Substitutions in an antibody Fv directed at UPF0235 protein DEA31_01000

The site on UPF0235 protein DEA31_01000, from Alphaproteobacteria, posed a mixed chemical problem. Its strands and the loop between them presented hydrophobic side chains, exposed backbone groups and charges of both signs, all of which a binder had to accommodate at close quarters. All structures and effects on binding described here were computed, and none was tested experimentally.

Target sequence: MNDSKRTFNVRVIPRARQNRVEIAPDGMLRVHTTAAPADGAANAAVIKMLAAHFDVPKTSIQIVRGASARDKVIQF

Starting Fv: VH: QVQLQQSGPRLVRPSQTLSLTCAISGDSISSSQVVWSWIRQSPSRGLEWLGRTDVSIKPKNYYAVSVKSRITVNPDTSRNQFTLQLNSVTPEDTALYYCARFTGSYPKNIKEVYWGQGTLVTVSS VL: QSALTQPASVSGSPGQSITISCTGTSSNIGGYDDVSWYQQHPDKAPKVLLYDVSERPSGVSSRFSGSKSGNTASLTISGLQAEDQADYHCSSFGGDTAIVFGGGTKLTVL

In silico complex, binder last:
């Protein structure tokens, strides 16, 4: 019933030319988003991109640390 | 403490396949956000990244363009190890081969790299 | 041939400062801050000296510092000591999960 959640470090790069996810050599997920660094809009874009990257529902992804920071921690 | 123990042949003939194994202790190959890589070193080319596997991030393997037609890196979660296979070797593949563990740590993204002991592989007739 | 260009050798005397350059392109050093420096003594695996251009891991002396400008990263070693004699390698994220390395620099302490 209780599943272990996966935790990932993410670095958000706003106002990028295109949306994409890169995996750095140390495993950091670099999330390039065209969205401005405004509050919920940037976070919503990040969650959408990570859901597509991991092939999981958007509702399963939580930002558990760094919601207002460039460097975030996510769980799902 | 994390240790990477390499094994495999030290002499391989041209046109054959070079196979190396990296056994992991003190960590799991499935650990979150860890990248398992193969890197080689030669006097003429220095350090050269060959490829990687990231079991926990996206279960795909990524290879350097220079070797991508000949290389396979496979995780083996049941044995807690990962392998390198390099096909159709030539004497230019003679090098010191390392496996390596790359990771960052939260809250400061401190980069850590653990290296295997190295395996000097000679490709010769 | 290496993707990043380093001088083949540099030398200095104890107490002096030296700088090792690492030049790439906009596709690696110019485009990413994922730049690392490694120290390698004979018969040993490389050891991280700096990451993210200028960050020092725990246990690395403040005599080691890093910077970058444009497509060139620099490692500076101040107060040279005999044990600093080693090979030094730079690396950068090259996009698409790739790591690119310099050819290495042999530092001799005279």
């Amino acid at each position: 019933m209780n599943d272990s959640k996966r935790t990932f470090n993410v670095r958000v790069i706003p106002r990028a030319r295109q949306n994409r996810v890169e995996i750095a050599p140390d495993g950091m997920l670099r999330v390039h988003t065209t969205a401005a660094p405004a509050d919920g809009a940037a976070n919503a874009a990040v969650i959408k991109m990570l859901a597509a990257h991991f092939d999981v529902p958007k509702t399963s992804i939580q930002i558990v640390r760094g919601a207002s920071a460039r460097d975030k921690v996510i769980q799902f | 403490q994390v240790q990477l123990q390499q094994s495999g042949p030290r002499l391989v003939r041209p046109s054959q396949t070079l196979s190396l194994t990296c056994a992991i202790s003190g960590d799991s190959i499935s650990s979150s956000q860890v990248v398992w890589s193969w890197i080689r070193q030669s006097p003429s080319r220095g350090l050269e990244w060959l490829g990687r596997t990231d079991v926990s991030i996206k279960p795909k393997n990524y290879y350097a363009v220079s070797v991508k037609s000949r290389i396979t890196v496979n995780p083996d979660t049941s044995r807690n190890q990962f392998t390198l296979q390099l096909n159709s070797v030539t004497p230019e593949d003679t090098a010191l081969y390392y496996c390596a563990r790359f990771t960052g740590s939260y809250p400061k993204n401190i980069k850590e790299v653990y290296w295997g002991q190295g395996t000097l592989v000679t490709v010769s007739s | 041939q290496s993707a990043l260009t380093q001088p083949a050798s540099v030398s200095g005397s104890p107490g002096q400062s030296i700088t090792i350059s690492c030049t790439g392109t906009s596709s690696n050093i110019g485009g990413y801050d994922d730049v690392s420096w490694y120290q390698q003594h004979p018969d040993k695996a490389p050891k991280v000296l700096l990451y993210d251009v200028s960050e020092r891991p725990s246990g690395v002396s403040s005599r080691f510092s890093g910077s970058k400008s444009g497509n060139t990263a620099s490692l500076t070693i101040s107060g040279l000591q005999a044990e600093d004699q080693a090979d030094y390698h730079c690396s950068s994220f090259g996009g698409d999960t790739a790591i690119v390395f310099g050819g290495g620099t042999k530092l001799t302490v005279l």

Numbering is sequential along each chain. Binder residues are marked heavy or light, and unmarked residues belong to the target.

Trial 1 evaluated heavy isoleucine 57 to tryptophan in CDR-H2, where the isoleucine lay against target Phe8, Ile23, Gly27 and Leu29. This binder was predicted to bind more weakly than the starting design. It could not be placed reliably on the target, perhaps because the indole was too bulky for this hydrophobic patch.

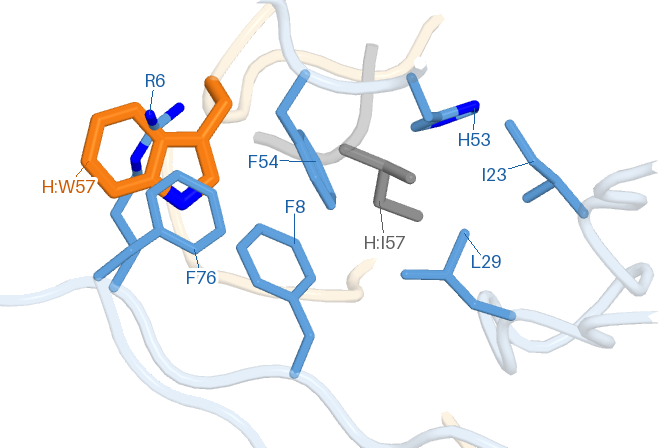
Heavy isoleucine 57 (gray) to tryptophan (orange), overlaid on the earlier pose, with target Phe8, Ile23 and Leu29 (blue). Only one of the repeated predictions is pictured each time, with dashes for its possible hydrogen bonds; only those that persist from model to model count as bonds in the text.

Trial 2 combined heavy arginine 52 to valine with light phenylalanine 93 to valine. The CDR-H2 arginine had touched Ile23 and hydrogen-bonded to the Ala24 backbone, while the CDR-L3 phenylalanine had covered Glu22, Ala24, Pro25 and Arg30. Following these substitutions, predicted binding was weaker. No dependable pose emerged. Valine probably lacked the reach at one or both positions.

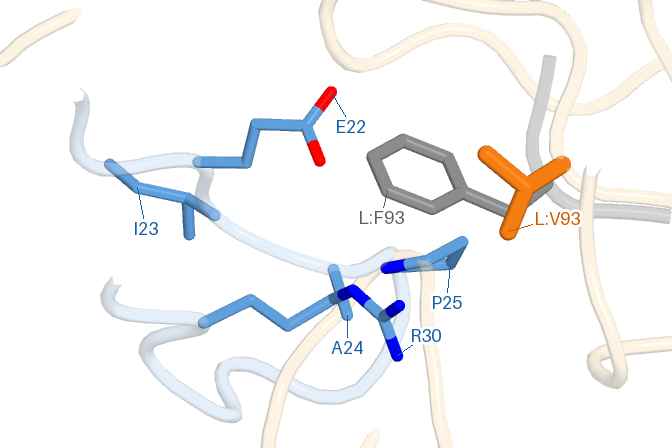
Light phenylalanine 93 to valine, overlaid on the earlier pose, with target Glu22, Ala24, Pro25 and Arg30.

Trial 3 changed heavy phenylalanine 102 to arginine in CDR-H3 and light aspartate 96 to asparagine in CDR-L3. The phenylalanine had grazed Pro25 and Asp26, and the aspartate Glu22. The modeled interaction suffered. The pose was uncertain, and such marginal contacts did not explain the loss.

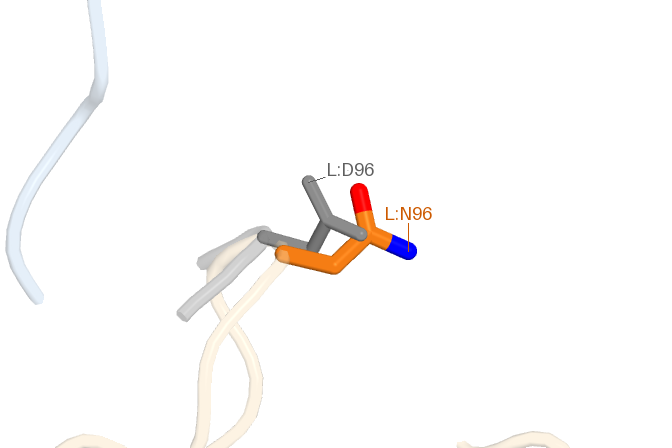
Light aspartate 96 to asparagine, overlaid on the earlier pose.

Trial 4 changed light phenylalanine 93 to glutamate, replacing the ring over Glu22, Ala24, Pro25 and Arg30. The substitution weakened predicted binding. No reliable pose was found, but a carboxylate would plausibly be ill suited to nonpolar Ala24 and Pro25, especially beside Glu22.

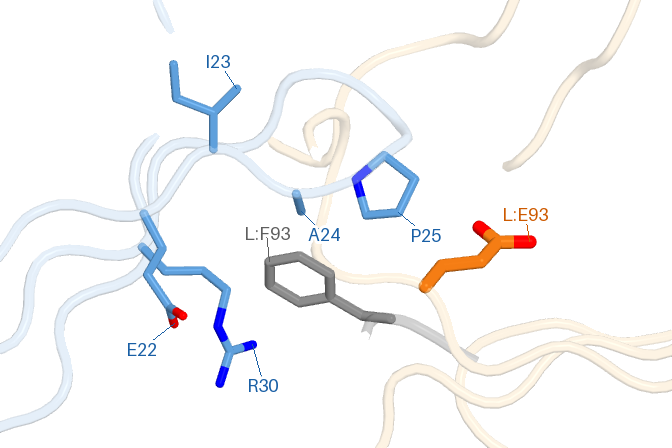
Light phenylalanine 93 to glutamate, overlaid on the earlier pose, with target Glu22, Ala24 and Pro25.

Trial 5 evaluated heavy arginine 52 to tyrosine, at the contact with Ile23 and the Ala24 backbone. This binder was expected to bind more weakly than the running best. Its placement was unresolved. A rigid phenol may have been a poor substitute for a flexible hydrogen-bond donor.

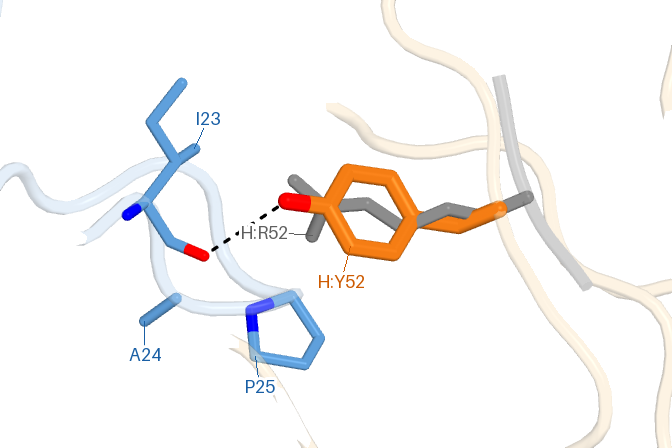
Heavy arginine 52 to tyrosine, with target Ile23, Ala24 and Pro25.

Trial 6 paired heavy isoleucine 57 to tyrosine, on the Phe8 patch, with light aspartate 34 to tyrosine in CDR-L1. The aspartate had formed a salt bridge with Arg30 while lying near the like-charged Asp26. After these substitutions, computed binding was weaker. No clear pose resulted. Crowding of the patch, loss of the salt bridge or both could have been responsible.

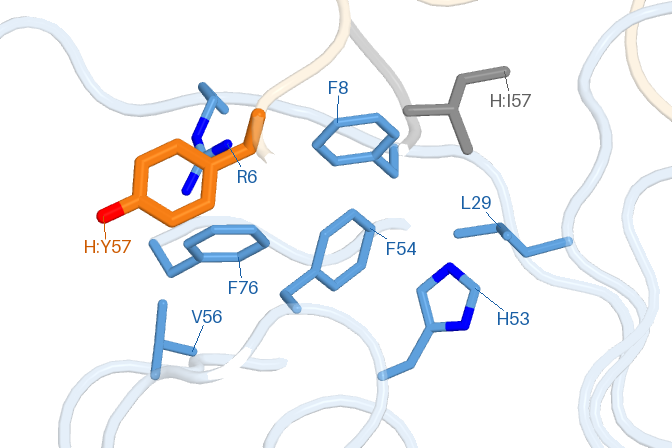
Heavy isoleucine 57 to tyrosine, overlaid on the earlier pose, with target Phe8, Leu29 and Phe54.

Trial 7 changed heavy asparagine 109 to threonine in CDR-H3, where the asparagine had brushed Arg11, Asp26 and Met28. The predicted interaction was essentially unaffected, and the starting design remained the running best. Threonine made no lasting contact, suggesting that this position contributed little.

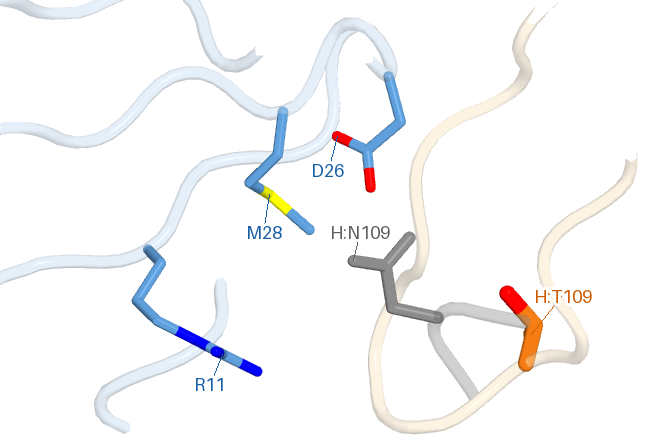
Heavy asparagine 109 to threonine, with target Arg11, Asp26 and Met28.

Trial 8 changed heavy proline 107 to glutamate, at a CDR-H3 position without persistent target contact. The substitution strengthened predicted binding and was carried forward. The glutamate formed a salt bridge with Arg65. Elsewhere, light Asp52 paired with Arg11 and heavy Lys58 hydrogen-bonded to the His53 backbone, although heavy Ile57 left Leu29. Better charge complementarity was the likely cause.

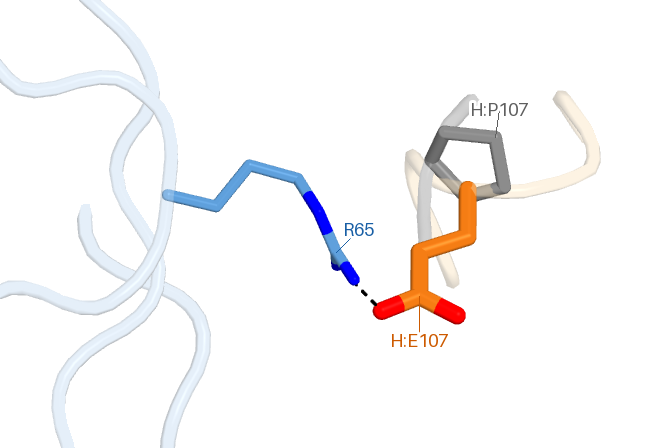
Heavy proline 107 to glutamate, with target Arg65.

Trial 9 combined heavy serine 32 to asparagine in CDR-H1 with heavy glycine 104 to valine in CDR-H3. The serine had hydrogen-bonded to the Thr7 backbone, and the glycine had skimmed Asn9 and Asp26. This binder was predicted to bind more strongly than the running best, which it replaced. Asparagine kept the Thr7 bond and reached Phe8, while valine rested on Asn9 and Met28 and bonded to Asn9 through its own backbone. Heavy Ile57 regained Leu29, but heavy Arg52 released Ile23 and Ala24. Added packing probably helped, though neither substitution was tested alone.

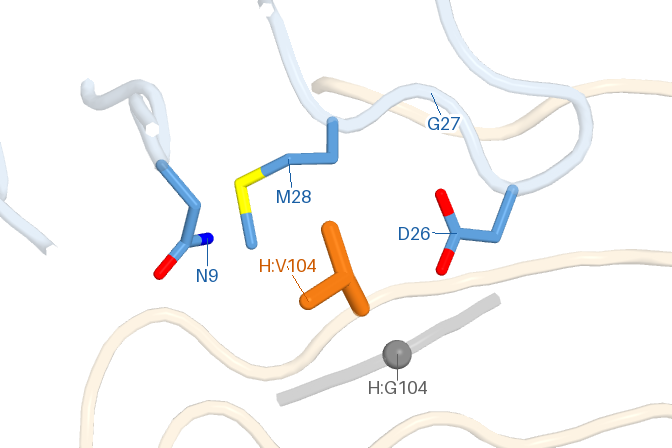
Heavy glycine 104 to valine, with target Asn9, Asp26 and Met28.

Trial 10 paired heavy glutamine 33 to asparagine with light phenylalanine 93 to tyrosine. The CDR-H1 glutamine had packed against Phe8, Asn9 and Gly27, hydrogen-bonding to the Asn9 side chain and the Asn9 and Gly27 backbones. The phenylalanine had covered Glu22, Ala24, Pro25 and Arg30. Following these substitutions, predicted binding was far weaker. No trustworthy pose was obtained. A shorter amide or an added hydroxyl may have disturbed a close fit.

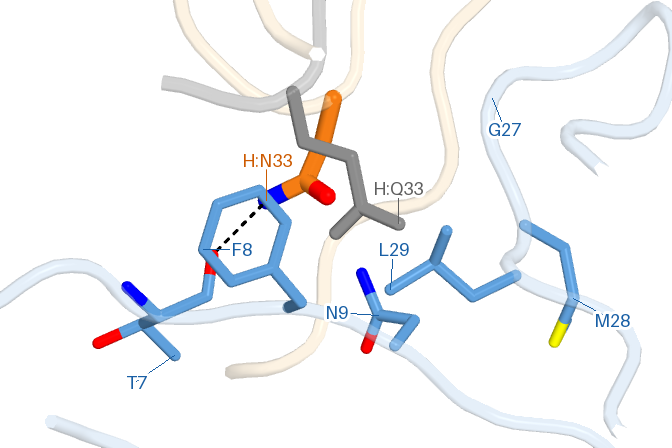
Heavy glutamine 33 to asparagine, with target Phe8, Asn9 and Gly27.

Trial 11 changed heavy tyrosine 106 to histidine and heavy asparagine 109 to tyrosine, both in CDR-H3. The original tyrosine had touched Asn9 and Val73, with a backbone bond to Asn9, whereas the asparagine had no stable partner. The modeled interaction was about the same, and neither substitution was kept. Histidine lay along Thr7, Phe8 and Asn9 and hydrogen-bonded to Asn9 and, through its backbone, Arg65. The new tyrosine met Asn9 and Asp71. These contacts apparently did little more than replace those lost.

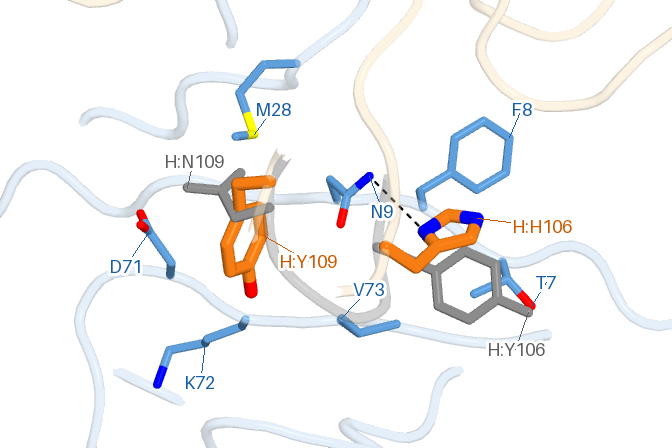
Heavy tyrosine 106 to histidine and heavy asparagine 109 to tyrosine, with target Asn9, Asp71 and Val73.

Trial 12 combined heavy glutamine 33 to isoleucine with light aspartate 33 to tryptophan in CDR-L1. The glutamine had bonded to Asn9 and Gly27, and the aspartate had scarcely reached Arg70. Together the substitutions greatly weakened predicted binding. The pose shifted, with isoleucine against Phe8, Ile23 and Gly27, tryptophan against Arg30, and heavy Asn32 no longer bonded to Thr7. Losing the glutamine's hydrogen bonds was a likely cause, although the tryptophan may have contributed.

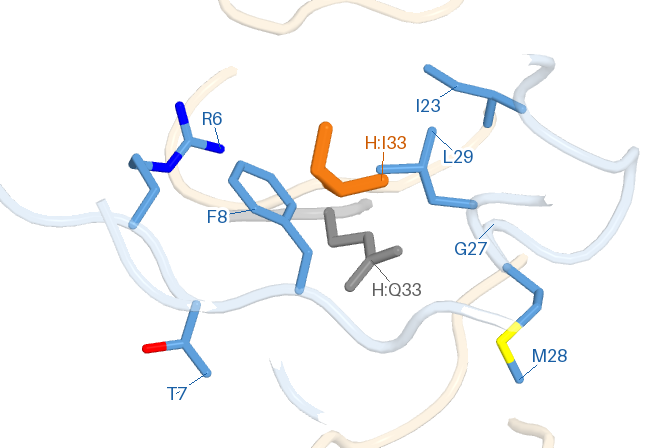
Heavy glutamine 33 to isoleucine, with target Phe8, Ile23 and Gly27.

Trial 13 evaluated light tyrosine 32 to aspartate in CDR-L1 with light threonine 97 to glycine in CDR-L3. The tyrosine had leaned on Arg30, and the threonine had lightly touched Ile23 and Pro25. This binder was computed to bind more strongly and became the running best. Aspartate formed a salt bridge with Arg30, while glycine remained peripheral. Heavy Arg52 recovered its bonds to the Ile23 and Ala24 backbones, heavy Ile57 left Leu29, and light Asp96 lost both a backbone bond and a like-charge contact with Glu22. Improved electrostatics plausibly explained the gain, but the substitutions were not separated.

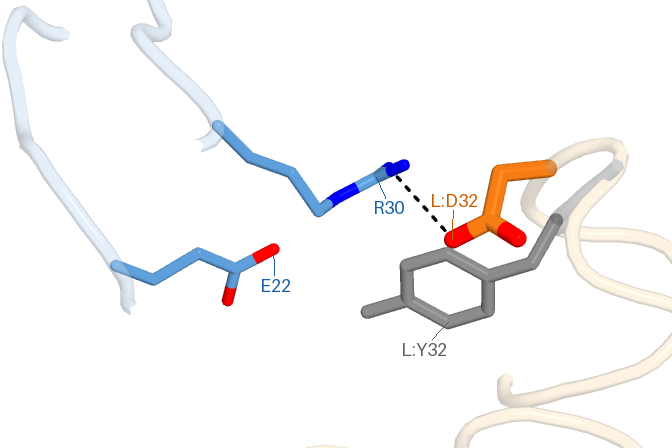
Light tyrosine 32 to aspartate, with target Glu22 and Arg30.

Trial 14 changed heavy lysine 111 to serine in CDR-H3, where the lysine had rested against Asp26. Following the substitution, predicted binding was about as strong as before, and the lysine was retained. Serine made no consistent contact, so the packing on Asp26 appeared dispensable at this position.

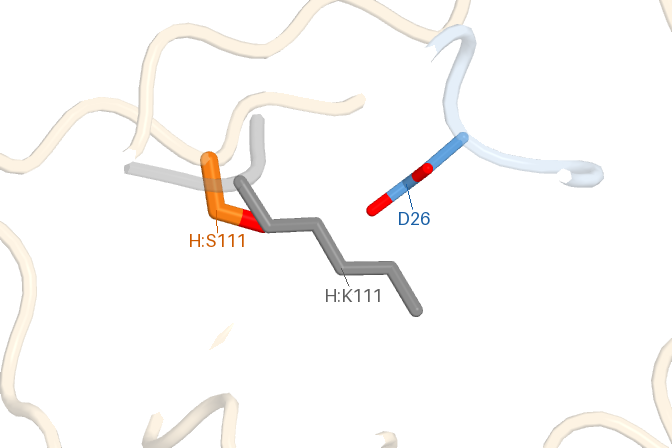
Heavy lysine 111 to serine, with target Asp26.

Trial 15 changed heavy isoleucine 57 to methionine and heavy lysine 58 to leucine in CDR-H2. The isoleucine had touched Phe8, Ile23 and Gly27, and the lysine had lain against His53 and bonded to its backbone. The computed interaction was little changed, and the running best stood. Methionine kept the isoleucine's contacts, added Leu29 and bonded through its backbone to His53, which leucine also touched. A flexible aliphatic chain seemed to fit where aromatic rings had not.

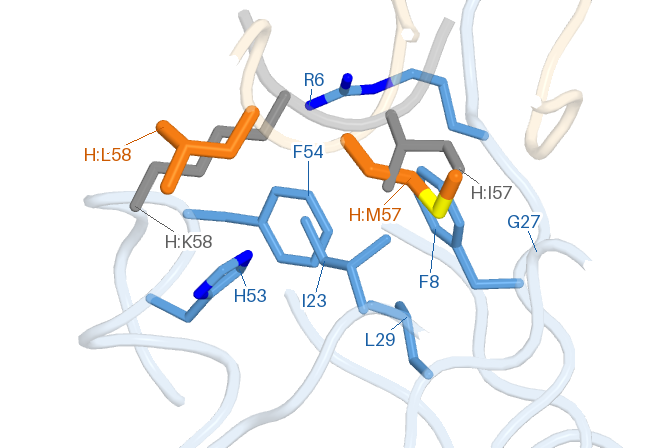
Heavy isoleucine 57 to methionine and heavy lysine 58 to leucine, with target Phe8, Leu29 and His53.

Trial 16 changed only heavy glutamine 33 to asparagine, at the contact with Phe8, Asn9 and Gly27. The substitution weakened predicted binding and was not kept. Asparagine bonded to Asn9 and the Thr7 backbone but missed Gly27, and heavy Ile57 moved from Phe8 and Ile23 to Phe76. Glutamine's extra methylene was probably needed to span Asn9 and Gly27.

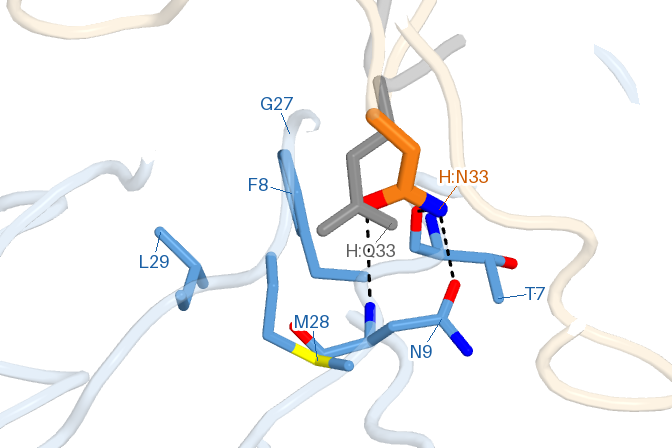
Heavy glutamine 33 to asparagine, with target Thr7, Asn9 and Gly27.

The overall best design came from trial 13 and was predicted to bind far better than the start, with a confidently modeled interface. It carried heavy Asn32, heavy Val104, heavy Glu107, light Asp32 and light Gly97.

Final Fv: VH: QVQLQQSGPRLVRPSQTLSLTCAISGDSISSNQVVWSWIRQSPSRGLEWLGRTDVSIKPKNYYAVSVKSRITVNPDTSRNQFTLQLNSVTPEDTALYYCARFTVSYEKNIKEVYWGQGTLVTVSS VL: QSALTQPASVSGSPGQSITISCTGTSSNIGGDDDVSWYQQHPDKAPKVLLYDVSERPSGVSSRFSGSKSGNTASLTISGLQAEDQADYHCSSFGGDGAIVFGGGTKLTVL

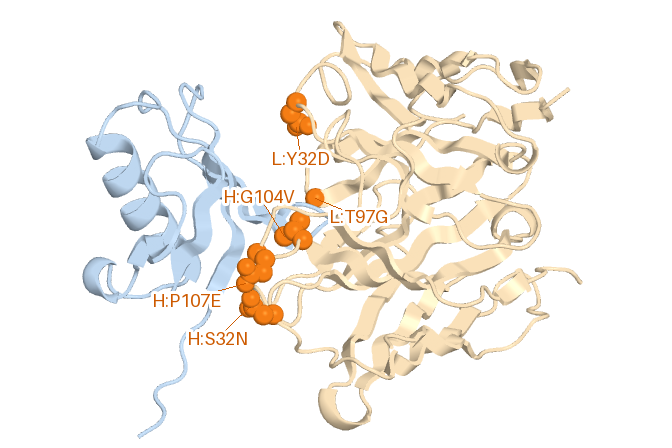
The final complex, with the target pale blue, the binder pale orange and side chains differing from the start as orange spheres.

The predictions favored a core of glutamine at heavy 33 bridging Asn9 and Gly27, a nonaromatic hydrophobe at heavy 57 against Phe8 and Ile23, arginine at heavy 52 near the Ile23 and Ala24 backbones, and phenylalanine at light 93 over Pro25. Around this core they favored acids facing the target's arginines, most clearly heavy Glu107 opposite Arg65, with light Asp32 opposite Arg30 and light Asp52 opposite Arg11. Heavy Asn32 and heavy Val104 were favored as a pair, while heavy positions 106, 109 and 111 tolerated the changes tried. The predictions disfavored a shorter amide at heavy 33, tryptophan at heavy 57, tyrosine at heavy 52 and an acid at light 93.